# Fitting a nanobody to a PIN domain

A leucine on a surface loop lies in the middle of this site, with charged side chains around it. It belongs to the target, a PIN domain-containing protein from Bacteroidota, and the binder is a nanobody. Every structure and every verdict on binding here comes from prediction, and none from experiment.

Target sequence: MGSRYLLDSNTVIDYVGELLPEPVAMTLDSMFNEELNISIVVYIEVLGFNGRIESMKRLQAFLDMGSIYYVNRIVALQTIAIRKKHKIKLPDAIIAATAMVHNFTLLTRNTSDFKKIEGLLIANPHEL

Starting nanobody: EVQLVESGGGLVQAGGSLRLSCVASGISDSDPTMAWYRQPPGNERDWVATINFDFTIAADSVKGRFTVSRDNAKNTLYLQMNSLEPEDTATYYCWDRKNKIWGQGTLVTVSS

A model of the two together, with the target as the first chain:
Amino acid sequence: MGSRYLLDSNTVIDYVGELLPEPVAMTLDSMFNEELNISIVVYIEVLGFNGRIESMKRLQAFLDMGSIYYVNRIVALQTIAIRKKHKIKLPDAIIAATAMVHNFTLLTRNTSDFKKIEGLLIANPHEL
Amino acid sequence: EVQLVESGGGLVQAGGSLRLSCVASGISDSDPTMAWYRQPPGNERDWVATINFDFTIAADSVKGRFTVSRDNAKNTLYLQMNSLEPEDTATYYCWDRKNKIWGQGTLVTVSS
């Protein structure tokens, strides 16, 4: 399927950290080799963590290979609309809005947190 | 040559705890990617948990009950299993991603 994906923070950490079962990791290898889309919020959340130097270097190298999507006015307005309808934390609302504005499917293992948002496409990495 | 030897399995009552160990020899990386899998009787191996450096993840079925950890000084991978259920009955295997090597397994039986 020709879906385009936007990654949440856990998906980045799980993938770069080599934490995923091999079949899941191989599927993601193929997807991310073609296209890697990252919200600026995810970039900040992941790299704002105080981990080991080697772990943080791997995370930064991975994220820097991706297309980084910033919070422009259109994303901000979509975020506002989401937050008026749903009780959702600001970072999650921005990530959801970014996916909706750019026609991405949000790749997250925390699907229950996002399912209530109408029009948001969601996929779980473990279920692809 | 990499070898993995699991231990710590046994019979335990539901609600109990066990700690499994996997001693690795021949591993050159200080924090290699390693995982626990389990094979329930008559079923295929299922992923349980993975560790790499300071990152860990566990399968939803064991999240909050099982914790993977590592002691690099002893080249030993651990699986702390709490709140055990009969469904956790399986042979537990240690796995090294880099070398694609399995241990021999250690049997865990959870009685009700």

Numbering is sequential along each chain, without an antibody scheme. Initially, the binder's CDR2 covers that leucine, Leu19, and reaches target Arg52 and Arg109. CDR1 meets target Glu18 and Arg52, while CDR3 meets Glu18 and Glu22. Each candidate is made from the running best and compared with it.

## 1. Positions 33, 53 and 55

What happens if we change binder threonine 33 to valine, phenylalanine 53 to tryptophan and phenylalanine 55 to methionine?

Predicted affinity falls. Originally, Thr33 hydrogen-bonds to target Glu18, Phe53 rests against target Arg52, and Phe55 sits among target Ile13, Leu19, Phe49, Ser55 and Leu59. Losing a hydroxyl or reshaping either aromatic contact could hurt, but the candidate has no reliable pose to inspect.

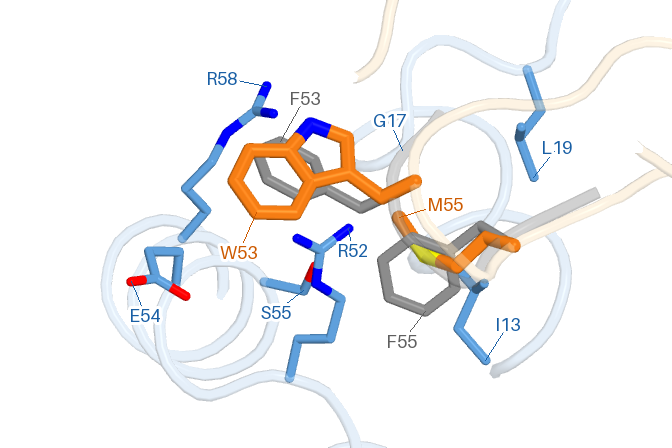
Phenylalanine 55 to methionine and phenylalanine 53 to tryptophan, with old side chains gray, new ones orange, and target residues including Ile13, Leu19 and Arg52 blue. In every panel, a dashed line is a polar contact in that particular model; the text counts only contacts that most of the models share.

## 2. Positions 54 and 97

How about aspartate 54 to glutamate with arginine 97 to tyrosine?

This candidate scores below the starting design. Binder Asp54 hydrogen-bonds to target Ser55 and the Arg52 backbone, and binder Arg97 lies against target Glu18. The new contacts are uncertain, though removing a positive charge beside that glutamate may be costly.

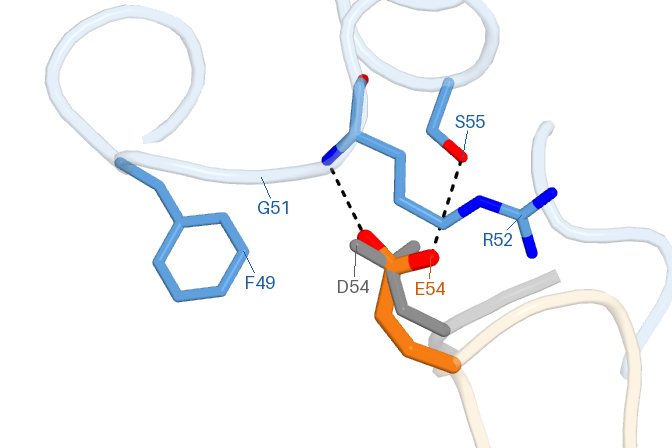
Aspartate 54 to glutamate beside target Phe49, Gly51, Arg52 and Ser55.

## 3. Position 98

Does lysine 98 to arginine, in CDR3, make a difference?

Yes, predicted affinity decreases. Lys98 has no consistent partner on the target, and the arginine version cannot be placed reliably, so the contacts offer no explanation.

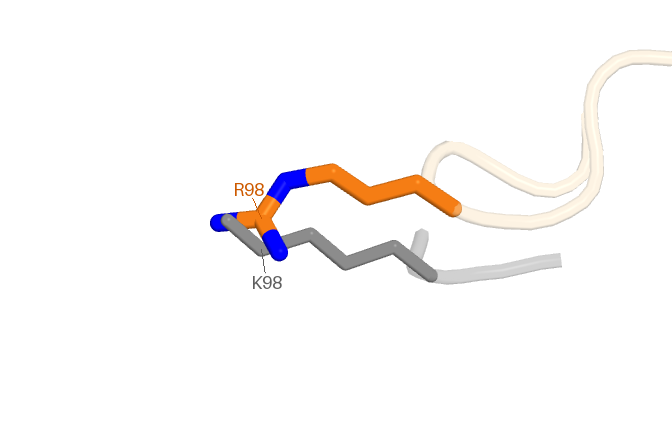
Lysine 98 to arginine, with no target residue near enough to draw.

## 4. Positions 31, 55 and 56

What would you expect from aspartate 31 to serine, phenylalanine 55 to leucine and threonine 56 to valine?

The result is expected to be a weaker binder, and its placement is unclear. Serine cannot keep Asp31's salt bridge to target Arg52, and leucine offers the hydrophobic patch less surface than Phe55. Thr56 only grazes target Leu19, but any of these replacements could contribute.

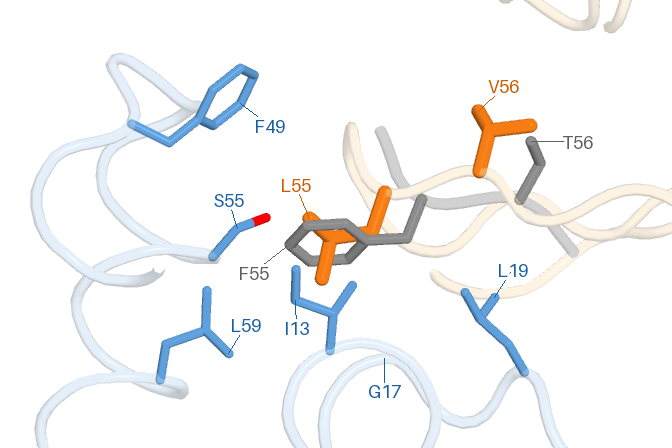
Phenylalanine 55 to leucine and threonine 56 to valine near target Ile13, Leu19, Phe49 and Leu59.

## 5. Position 54

And aspartate 54 to asparagine, alone?

Predicted affinity falls, so the starting design remains the running best. Asparagine keeps the size of aspartate and can still hydrogen-bond, yet no dependable pose emerges. Target Arg52 plausibly prefers a negatively charged neighbour.

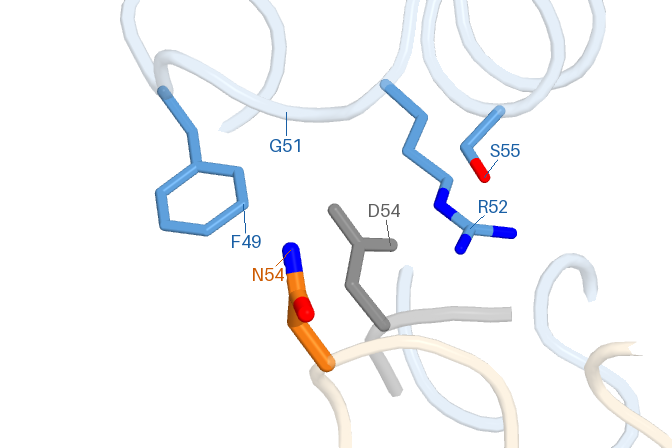
Aspartate 54 to asparagine beside target Arg52 and Ser55.

## 6. Positions 56, 57 and 58

Suppose we change threonine 56 to serine, isoleucine 57 to serine and alanine 58 to isoleucine: which way does it go?

Predicted affinity rises sharply, and all three replacements enter the running best. Where Ile57 pressed against target Asp14, Leu19 and Arg109, Ser57 hydrogen-bonds to Asp14 and Arg109 while staying against Leu19. Ala58 had no regular contact, but the Ile58 backbone hydrogen-bonds to target Arg109. Position 56 still only brushes the target's leucine.

Elsewhere, binder Asp60 gains a salt bridge to target Arg109. Binder Asn52 trades its packing on target Gly17 and its bond to Arg58 for a hydrogen bond to the Gly17 backbone, and binder Thr33 loses its bond to target Glu18. Polar partners around Arg109 probably outweigh the losses, although no single replacement can take the credit.

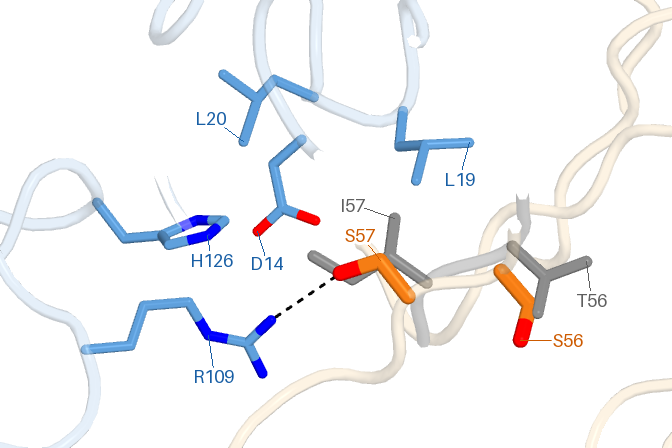
Isoleucine 57 to serine and threonine 56 to serine near target Asp14, Leu19 and Arg109.

## 7. Positions 55 and 57

What follows from phenylalanine 55 to tyrosine and serine 57 to phenylalanine?

The candidate scores far below the running best and finds no convincing pose. A phenyl ring cannot supply Ser57's hydrogen bonds to target Asp14 and Arg109, while tyrosine would bring a hydroxyl toward nonpolar target Ile13 and Phe49. Either mismatch might be responsible.

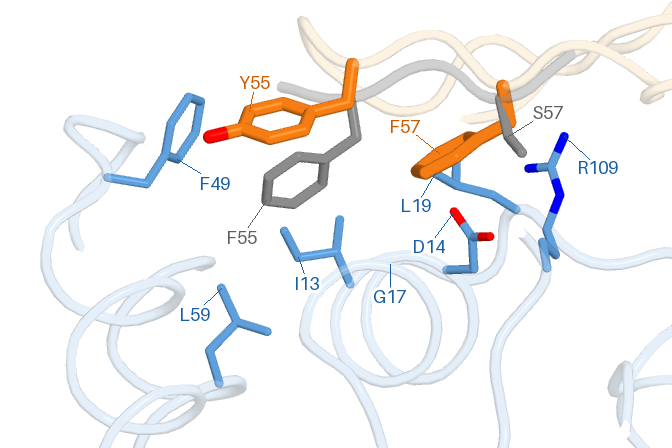
Phenylalanine 55 to tyrosine and serine 57 to phenylalanine, laid onto the earlier pose near target Ile13, Asp14, Phe49 and Arg109.

## 8. Positions 54 and 98

What if aspartate 54 to glutamate is paired with lysine 98 to arginine?

Predicted affinity increases, and both are carried forward. Glu54 keeps the hydrogen bond to the target's Arg52 backbone and lies along Gly51, Arg52 and Ser55, though here it lacks aspartate's salt bridge to Arg52 and bond to Ser55. Arg98 has no steady partner, and binder Phe55 loses its contact with target Leu19.

These contacts do not readily explain the gain. Both replacements appeared in earlier losing candidates, so their value seems to depend on their pairing or on the remodelled CDR2.

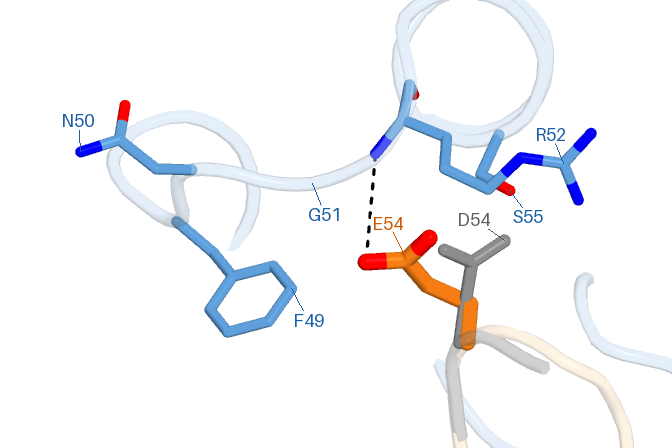
Aspartate 54 to glutamate beside target Phe49, Asn50, Gly51, Arg52 and Ser55.

## 9. Positions 55 and 57

How does phenylalanine 55 to tyrosine fare alongside serine 57 to threonine?

Predicted affinity falls steeply, leaving no trustworthy pose. Phe55 contacts target Ile13, Phe49 and Leu59, while Ser57 bonds to target Arg109. Threonine retains a hydroxyl, so suspicion turns to the tyrosine shared with candidate 7, but threonine's extra methyl could also crowd target Leu19.

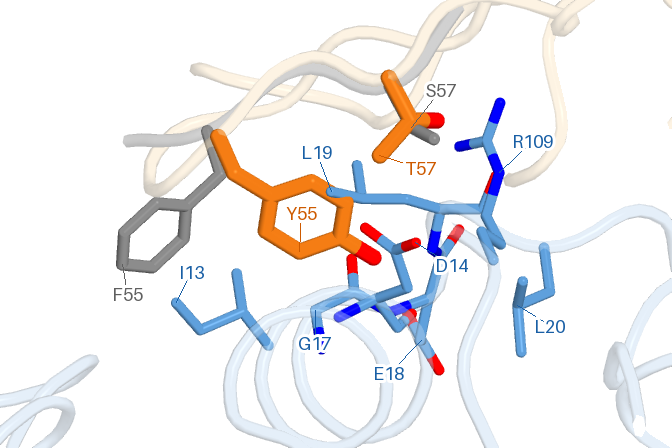
Phenylalanine 55 to tyrosine and serine 57 to threonine, overlaid on the earlier pose near target Ile13, Leu19 and Arg109.

## 10. Position 33

Where does threonine 33 to isoleucine take us?

This candidate is expected to be a stronger binder and becomes the running best. Thr33, having lost its hydrogen bond, hardly reaches target Glu18, whereas Ile33 settles against it. The larger side chain probably covers the nonpolar stem of the glutamate.

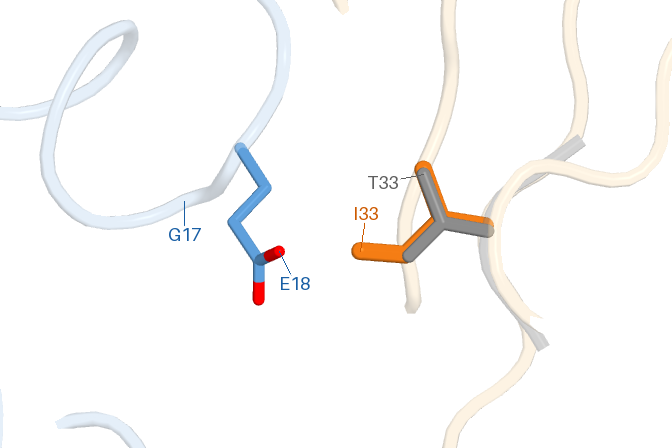
Threonine 33 to isoleucine beside target Gly17 and Glu18.

## 11. Position 97

What does arginine 97 to proline do?

Predicted affinity decreases greatly. By now Arg97 lies against target Glu18, forms a salt bridge with it and hydrogen-bonds to the target's Leu20 backbone. Proline can make neither polar link and may bend CDR3, which could explain why the candidate has no settled placement.

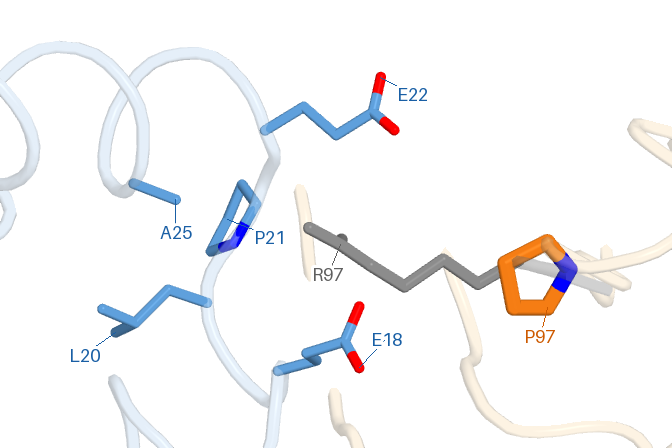
Arginine 97 to proline, laid onto the earlier pose near target Glu18, Leu20 and Glu22.

## 12. Positions 56 and 97

What about serine 56 to aspartate with arginine 97 to histidine?

We get a candidate expected to be a much weaker binder, with uncertain geometry. Histidine is shorter than arginine and mostly neutral, so it probably loses the links to target Glu18 and Leu20. Ser56 skims target Asp14, which might also repel an aspartate.

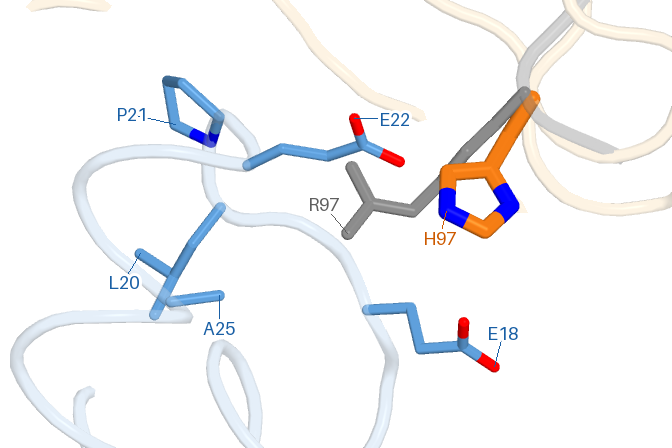
Arginine 97 to histidine, overlaid on the earlier pose near target Glu18 and Leu20.

## 13. Position 56

Which way does serine 56 to leucine move the prediction?

It scores below the running best. Ser56 lightly touches target Asp14 and Leu19, and leucine, for all its bulk, merely grazes Leu19. Meanwhile binder Arg97 loses its salt bridge to target Glu18, suggesting an indirect cost.

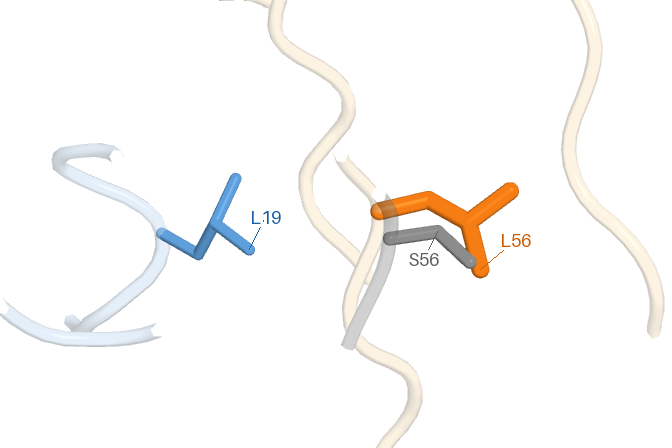
Serine 56 to leucine beside target Leu19.

## 14. Positions 51 and 52

What comes of isoleucine 51 to threonine and asparagine 52 to valine?

Predicted affinity falls a long way, and the pose becomes unreliable. Asn52 hydrogen-bonds to the target's Gly17 backbone and rests on Leu19, and valine's side chain has no donor for such a bond. Ile51 scarcely meets the target but may support CDR2.

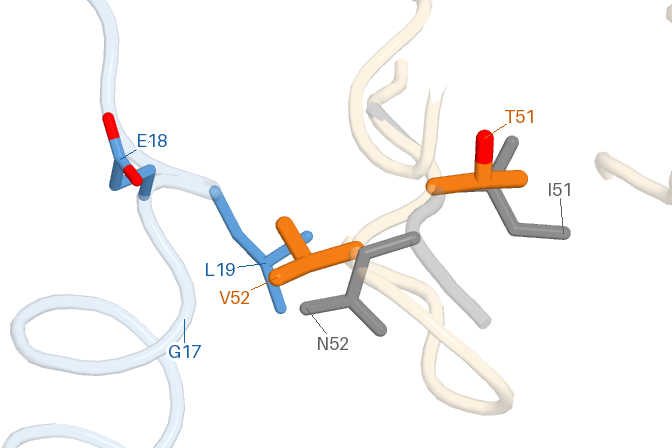
Asparagine 52 to valine and isoleucine 51 to threonine, laid onto the earlier pose near target Gly17, Glu18 and Leu19.

## 15. Positions 50, 52 and 53

How would you call threonine 50 to tryptophan, asparagine 52 to glutamine and phenylalanine 53 to methionine?

The combination scores far below the running best, with no clear binding arrangement. Thr50 and Asn52 hydrogen-bond to the target backbone at Leu19 and Gly17, where larger side chains may not fit. Methionine also removes the ring lying against target Arg52.

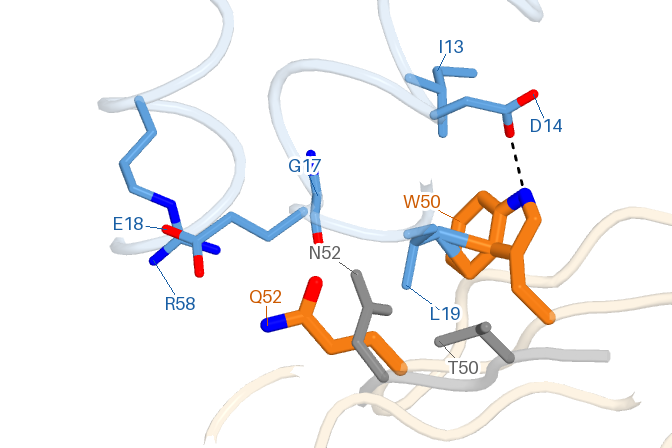
Threonine 50 to tryptophan and asparagine 52 to glutamine near target Gly17, Glu18, Leu19 and Arg58.

## 16. Positions 31, 52 and 97

And if we combine aspartate 31 to tyrosine, asparagine 52 to isoleucine and arginine 97 to proline?

Predicted affinity decreases sharply, and the new contacts cannot be trusted. Gone are the side chains that pair with target Arg52 and Arg58, bond to Gly17, and hold Glu18 and Leu20. Proline alone was very damaging, so we learn little about the other replacements.

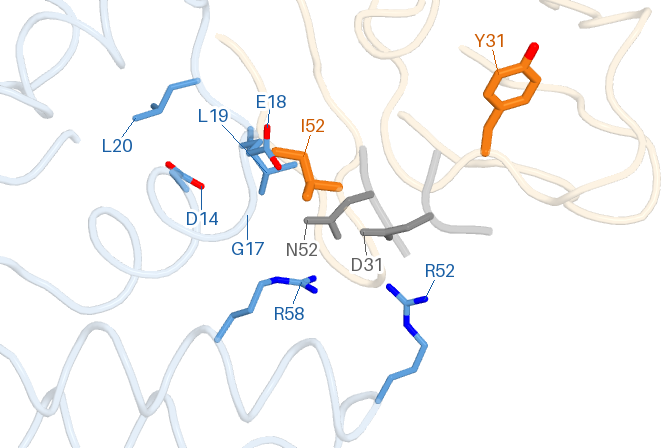
Asparagine 52 to isoleucine and aspartate 31 to tyrosine, overlaid on the earlier pose near target Gly17, Leu19, Arg52 and Arg58.

## What this target wants

The overall best is candidate 10, expected to be a far stronger binder than the start, with a confidently modelled interface. It carries Ile33, Glu54, Ser56, Ser57, Ile58 and Arg98.

Final nanobody: EVQLVESGGGLVQAGGSLRLSCVASGISDSDPIMAWYRQPPGNERDWVATINFEFSSIADSVKGRFTVSRDNAKNTLYLQMNSLEPEDTATYYCWDRRNKIWGQGTLVTVSS

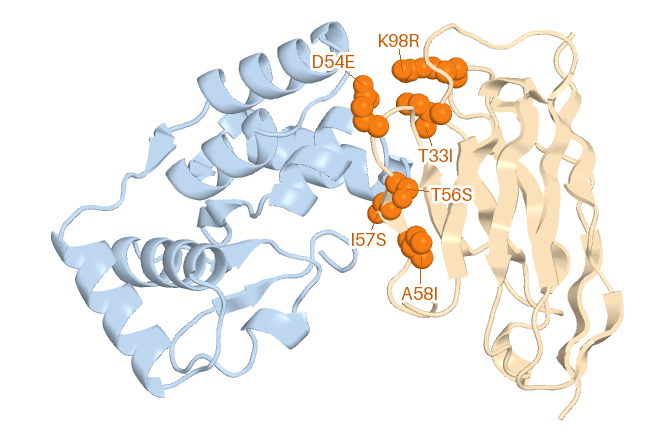
The final complex, with the target pale blue, the binder pale orange and side chains that differ from the start as orange spheres.

Around target Leu19, the predictions favor compact polar side chains: binder Thr50 and Asn52 for the loop's backbone, and Ser57 for target Arg109, supported by the binder's Ile58 backbone and Asp60. They favor nonpolar surface nearby, with binder Phe55 on target Ile13 and Phe49, and binder Ile33 on target Glu18. Binder Phe53 stays against target Arg52, and the never-varied framework Trp47 against target Pro21 and His126.

Complementary charges complete the modelled interface. Binder Asp31 pairs with target Arg52 and Arg58, and binder Arg97 and Lys100 with target Glu18 and Glu22, respectively. In the final model, binder Glu54 also forms a salt bridge to target Arg52, and binder Arg98 to target Glu18.

Single replacements argue against neutral asparagine at binder position 54, leucine at 56 and especially proline at 97. With less certainty, because those changes came in groups, the predictions also favor keeping phenylalanine at 55 and avoiding bulkier or nonpolar substitutes at 50, 52 and 57.